An arginine on a strand of heat shock protein 15, from Cardiobacteriaceae, is the most distinctive residue at this site, which also spans nearby loops and a helix. The binder is a nanobody. Every structure and binding change here comes from computation, not from lab measurement.

Target: MSDHDSVRLDQWLWAARFYKTRALAKAAIENGQVLVNDQRAKPARTLKPGDRLHIDKHGAQIYDLIVEKSEAKRVAAPVAQTYYQETADSIARRSELQAQQRAARELVQYPERRPDKRDRRQIRAFRHGGE

Starting nanobody: QVQLVESGGGVVQAGGSLRLSCAASGSGIRVYAMAWYRQAPGNVRRLVAAINFITNRRNYEDSVRGRFTISRDNAENTVSLQMNSLKPEDTAIYYCNVEARDPVRERWVLSWGQGTQVTVSS

Backbone model:
């Protein structure tokens, strides 16, 4: 990583600890799980401070964040968290989805439960925002 | 660049009320969301309440739901946090946060206020 003013999306996602390897980050980008400023991007897309990322890691692990540092070094988690700021709406949404998934797991103990009805209700409850 | 001005903090007895206000300003910015966070001594800064300016959706942390209300004021890019039934555990520095788009520089900005102290005495 010889150019710290220019960081690739796949490298940044790995450095910021969203994926365990750059290969996993690249695959996620190519699968449409990562958006930059609301658009699909290539793994080689150059990131800069002020870019907004949407990262869908499955389940209740959906992040919206703003890049603060275009760093290429993978560091410990507390330092990696200084690379970006998660938006307030993203924090609230992710916490609500995780709470709903924990409650749903308690109700889906017998194997033949039909999760699609509950999944749709959870999505609709999140859409209403508790207002 | 985005500037935030917070007001309304102070000392209040348990069971009392306070209203915090925050105004976001900056040439040509578009505000997408505003929020209140708080930080008690020895703790991390945590989300208290948020309002999305596009959808008007409001979110609250569980410990304040039903007691605190975030709302948009008539003044442009201004929010308030009405805090009722205050408890000693609500004592913290309260920070305003804004998510905005700077269309001139084509970048997103998350900016923080300076913080205002809220102290709830028993």
């Amino acid at each position: 990583m010889s150019d710290h003013d220019s960081v690739r999306l796949d490298q940044w996602l790995w450095a910021a600890r969203f994926y365990k390897t750059r290969a996993l980050a690249k695959a996620a980008i190519e699968n449409g799980q990562v958006l930059v400023n609301d658009q699909r991007a290539k793994p080689a897309r150059t990131l800069k401070p002020g870019d907004r990322l949407h990262i869908d890691k499955h389940g209740a692990q959906i992040y919206d964040l703003i890049v603060e540092k275009s760093e290429a070094k993978r560091v410990a988690a507390p330092v990696a968290q200084t690379y970006y700021q998660e938006t307030a709406d993203s924090i609230a949404r992710r916490s609500e989805l995780q709470a709903q998934q924990r409650a749903a797991r308690e109700l889906v103990q017998y194997p033949e439960r039909r999760p699609d009805k509950r999944d749709r209700r959870q999505i609709r409850a999140f859409r209403h925002g508790g207002e | 660049q985005v500037q935030l001005v917070e007001s309304g903090g102070g000392v209040v007895q348990a069971g009392g009320s306070l209203r915090l206000s925050c105004a976001a300003s900056g040439s040509g910015i578009r505000v997408y969301a505003m929020a209140w966070y708080r930080q008690a001594p020895g703790n991390v800064r945590r989300l208290v309440a948020a309002i999305n300016f596009i959808t008007n959706r409001r979110n609250y942390e569980d410990s304040v739901r039903g007691r605190f209300t975030i709302s948009r004021d008539n003044a442009e890019n201004t929010v308030s946090l009405q805090m009722n039934s205050l408890k000693p555990e609500d004592t913290a520095i309260y920070y305003c946060n804004v998510e905005a788009r700077d269309p001139v520089r084509e970048r997103w900005v998350l900016s923080w206020g300076q913080g205002t102290q809220v102290t709830v005495s028993s």

Numbering is sequential along each chain, not by antibody convention. The nanobody's CDR3 meets the target around that arginine, R52, while its framework rests on the helix. Each mutant is compared with the parent, the best design so far, and all mutations are in the binder.

Q: N56 in CDR2 has no steady contact. L110 in CDR3 packs against target I66, Q85 and T87, with a backbone hydrogen bond to Q85. Does N56D+L110R change the predicted hold?

A: Yes, it weakens sharply, leaving no reliable pose. A long, charged arginine may suit the surface around target I66 poorly.

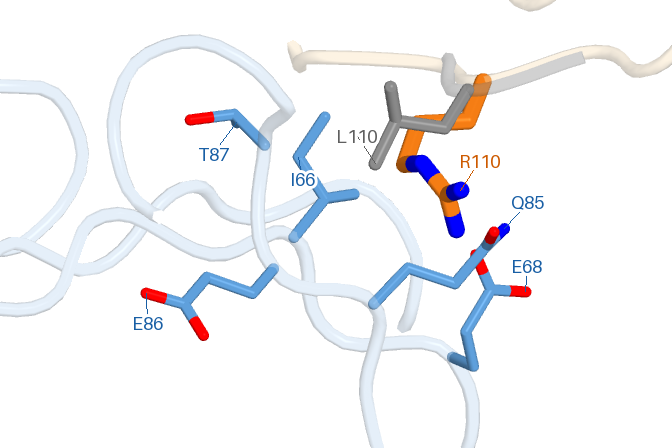
L110R on the parent's pose near target I66, Q85 and T87, with the old side chain gray, the new orange and the target blue. In every panel, a dashed line is a polar contact in that particular model; only those that persist from model to model count as bonds in the text.

Q: R57 in CDR2 has no steady contact, while E99 in CDR3 forms a salt bridge with target R52 and packs against T87. What verdict does R57Y+E99T get?

A: Very unfavourable; predicted binding collapses. Neutral threonine cannot form the salt bridge, a plausible cause, though the tyrosine may contribute.

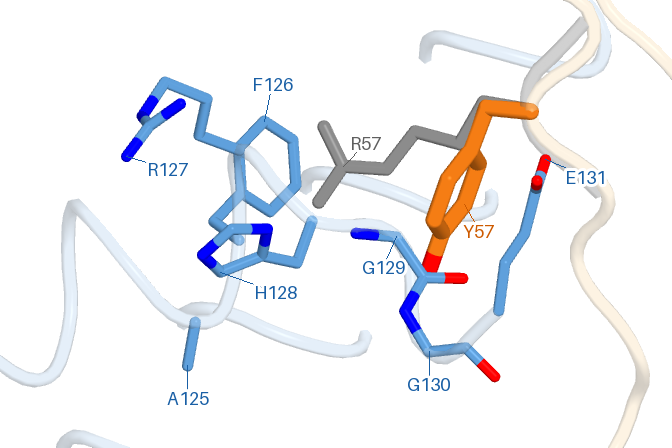
R57Y on the parent's pose near target F126, R127 and E131.

Q: A35 in CDR1 just grazes target A88. Which way does predicted affinity move with A35T+R57Y?

A: Steeply downward, with no trustworthy pose. The slim original contacts do not explain this, and either mutation could be responsible.

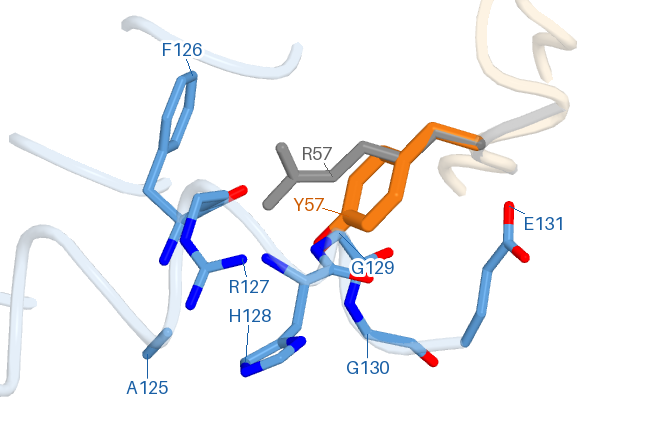
R57Y on the parent's pose beside target A125 through E131.

Q: R107 in CDR3 hydrogen-bonds to the backbone of target P49 and lies against G50. Does E99G+R107S, which also replaces the partner of target R52, alter the modelled grip?

A: Yes, it loses hold badly. Glycine has no charge to offer and serine has little reach, so both sets of contacts probably suffer.

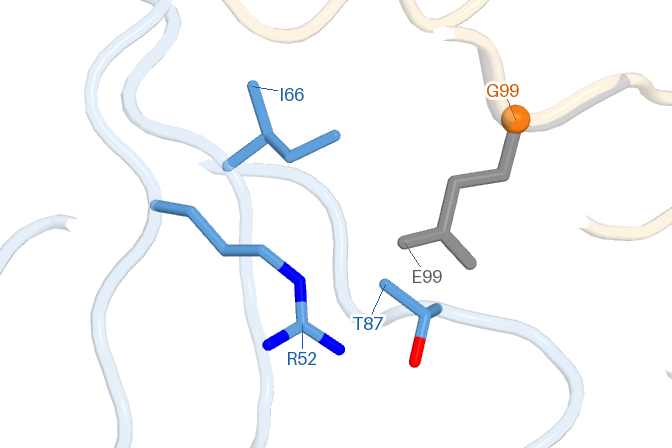
E99G on the parent's pose near target R52, I66 and T87.

Q: W108 in CDR3 packs against target R52 and I66, and shares a backbone hydrogen bond with G50. How does R107H+W108T fare?

A: Very poorly; no dependable complex is predicted. Threonine retains the backbone groups but lacks the broad ring, so lost packing is a likely factor.

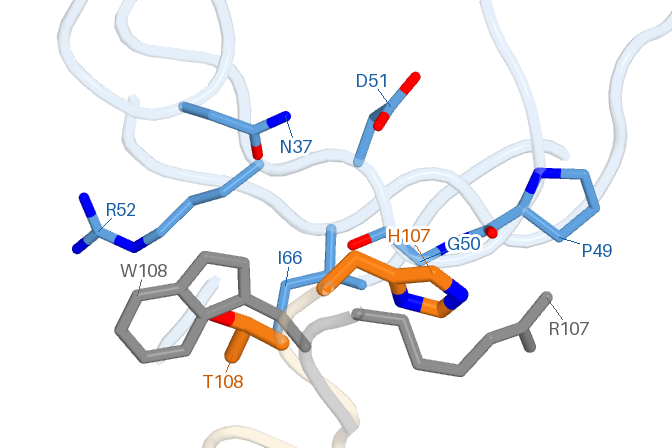
R107H+W108T on the parent's pose near target P49, G50, R52 and I66.

Q: R58 in CDR2 has no lasting contact, whereas L110 lies against target I66. Where does R58K+L110Q take computed affinity?

A: Far downward, without a settled pose. The lysine preserves charge, so suspicion falls on the polar glutamine replacing a hydrophobic contact.

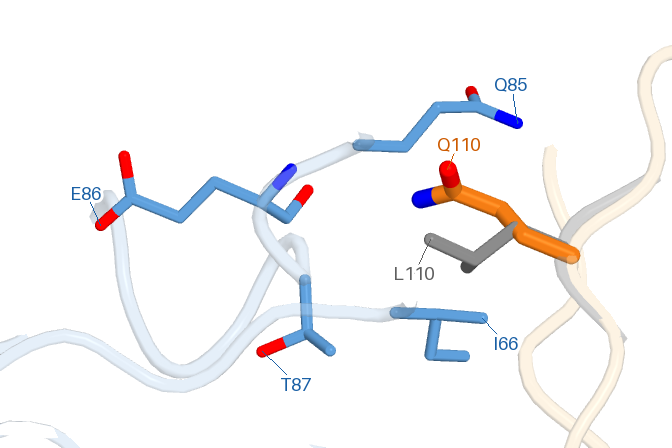
L110Q on the parent's pose near target I66, Q85 and T87.

Q: At the same two positions, does R58K+L110Y change the expected hold?

A: Yes, it is much weaker, and placement is uncertain. Tyrosine may be too bulky here, although R58K, shared with the previous mutant, cannot be cleared.

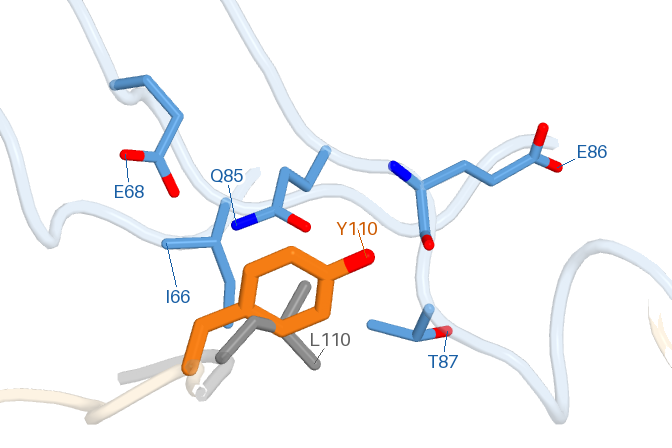
L110Y on the parent's pose near target I66, E68 and Q85.

Q: What verdict goes to R57F+E99K, which replaces a noncontacting arginine and the glutamate paired with target R52?

A: Strongly unfavourable; the prediction finds no convincing pose. Lysine would face target R52 with a like charge, probably turning attraction into repulsion.

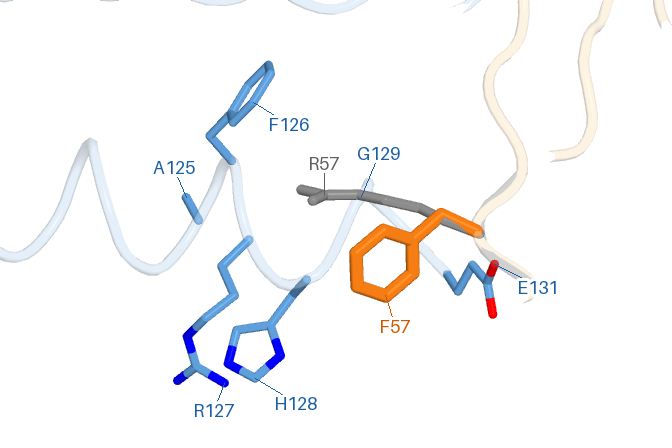
R57F on the parent's pose near target F126, R127 and E131.

Q: R57A+L110E changes that same binder arginine and the leucine against target I66. Which way does modelled affinity go?

A: Sharply downward, with no stable placement. A carboxylate is costly to bury, and target E68 and E86 nearby may repel it.

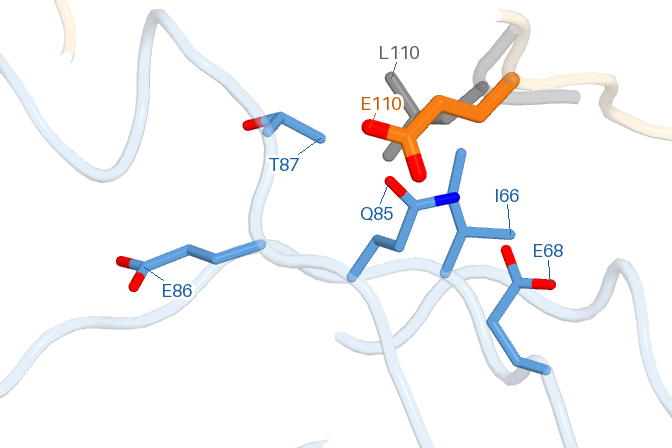
L110E on the parent's pose near target I66, E68 and E86.

Q: Neither R57 nor A100, in CDR3, touches the target steadily. Does R57K+A100L make a predicted difference?

A: Yes, it holds on better and becomes the parent. K57 brushes target E96 and E131, whose charges suit lysine, while L100 makes no steady contact. Such faint contacts hardly explain the gain, and neither mutation can take sole credit.

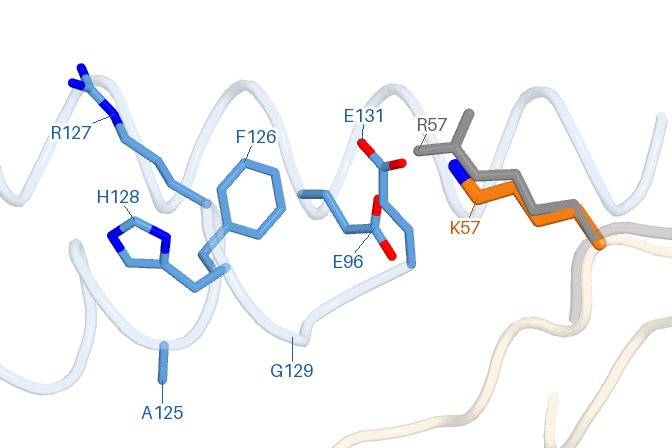
R57K near target E96 and E131.

Q: In this parent, E99 still pairs with target R52, and L110 packs against I66 and Q85. What is the verdict on E99Y+L110R?

A: Very unfavourable; the modelled complex loses definition. Removing the salt bridge while putting charge on a packing surface probably harms both contacts.

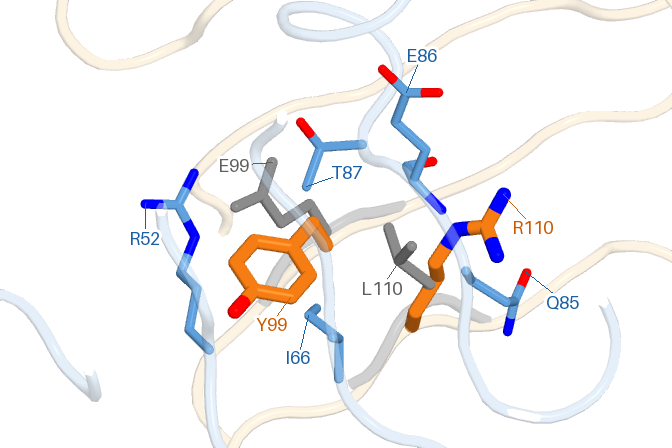
E99Y+L110R on the parent's pose near target R52, I66 and Q85.

Q: P103 in CDR3 has no steady contact, and L110 rests on target I66 and Q85. Where does P103L+L110I move predicted affinity?

A: Upward, and both mutations join the parent. I110 keeps that packing and the backbone bond to target Q85, and regains contact with T87. Isoleucine may fit better while staying compact and hydrophobic. L103 makes no steady contact, but losing proline could also help by changing the loop's flexibility.

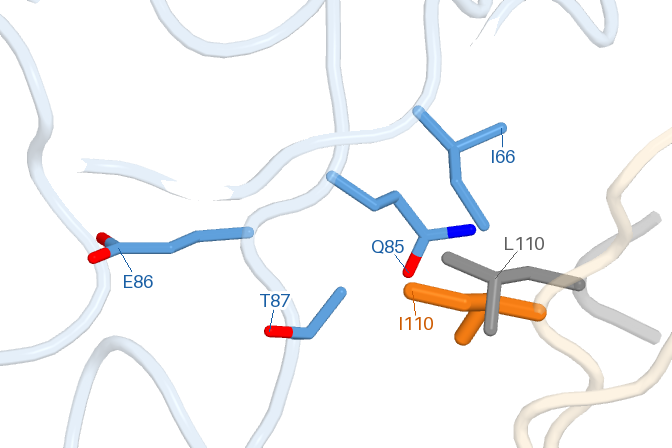
L110I near target I66, Q85 and T87.

Q: E99 and W108 both contact target R52. Does E99L+W108E change the computed hold?

A: Yes, it falls away, leaving no credible pose. A glutamate at 108 apparently cannot make up for losing both the original salt bridge and the ring.

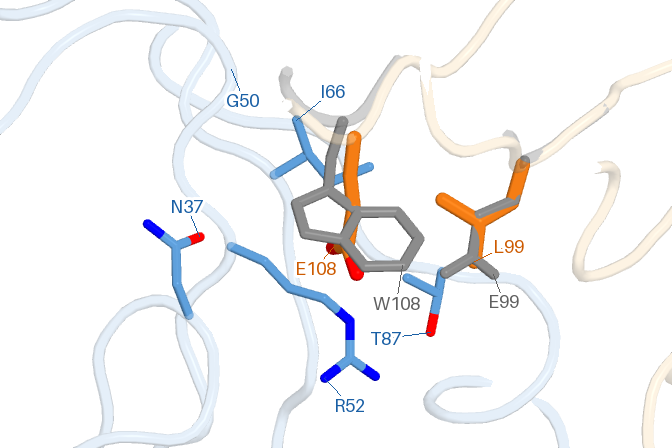
E99L+W108E on the parent's pose near target G50, R52 and I66.

Q: R107 now only packs against target G50, while E99 keeps its salt bridge. How does E99Y+R107K rate?

A: Very unfavourably; expected binding plunges. Lysine preserves the charge at 107, making the lost salt bridge the likelier cause.

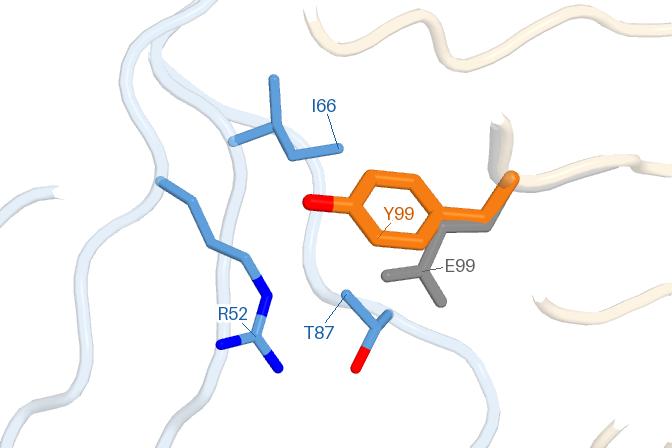
E99Y on the parent's pose near target R52, I66 and T87.

Q: R107K+W108T replaces the residues lying on target G50, R52 and I66. Which way does predicted affinity move?

A: Far downward, with no reliable pose. Threonine probably covers too little of this surface, though the lysine's effect is not isolated.

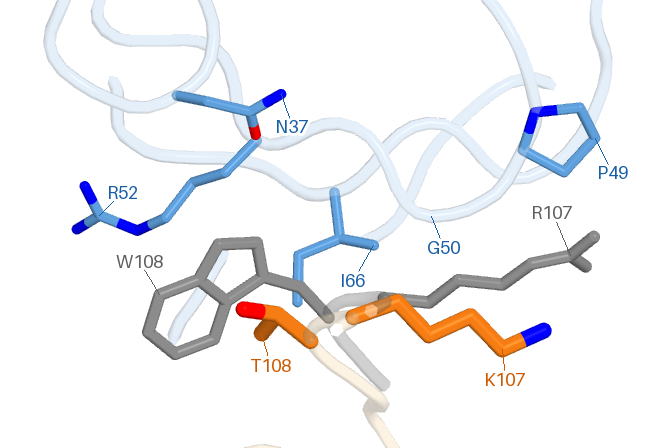
R107K+W108T on the parent's pose near target G50, R52 and I66.

The best design carries R57K+A100L+P103L+L110I. It is predicted to bind far better than the start, with a confidently modelled interface.

Final nanobody: QVQLVESGGGVVQAGGSLRLSCAASGSGIRVYAMAWYRQAPGNVRRLVAAINFITNKRNYEDSVRGRFTISRDNAENTVSLQMNSLKPEDTAIYYCNVELRDLVRERWVISWGQGTQVTVSS

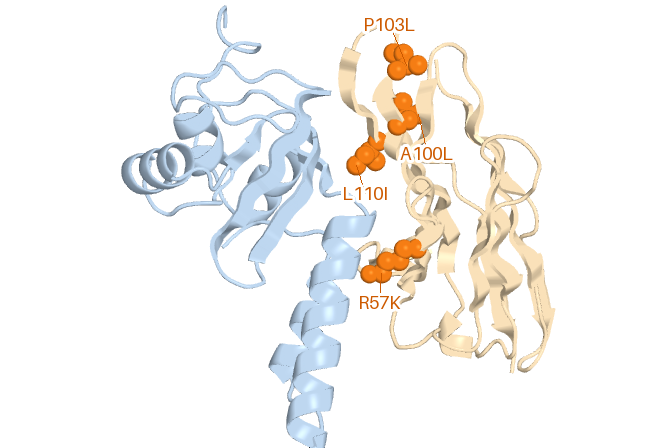
The final complex, with the target pale blue, the binder pale orange and the changed side chains as orange spheres.

The predictions favor three CDR3 features: glutamate at 99 to pair with target R52, tryptophan at 108 to cover R52 and I66, and isoleucine or leucine at 110 against I66 and Q85. Backbone hydrogen bonds to target G50 and Q85 secure this stretch. Binder Y37, L47 and N59 pack against the target helix, while binder N52 and W112 hydrogen-bond to target D89 and Q85 respectively; none of these five is varied.

The predictions argue against losing the acid at 99, shrinking 108, or placing charged, polar or aromatic side chains at 110. They also lean toward a positive charge at 57 and keeping arginine at 107. Because every mutant carries two mutations, these preferences remain inferences.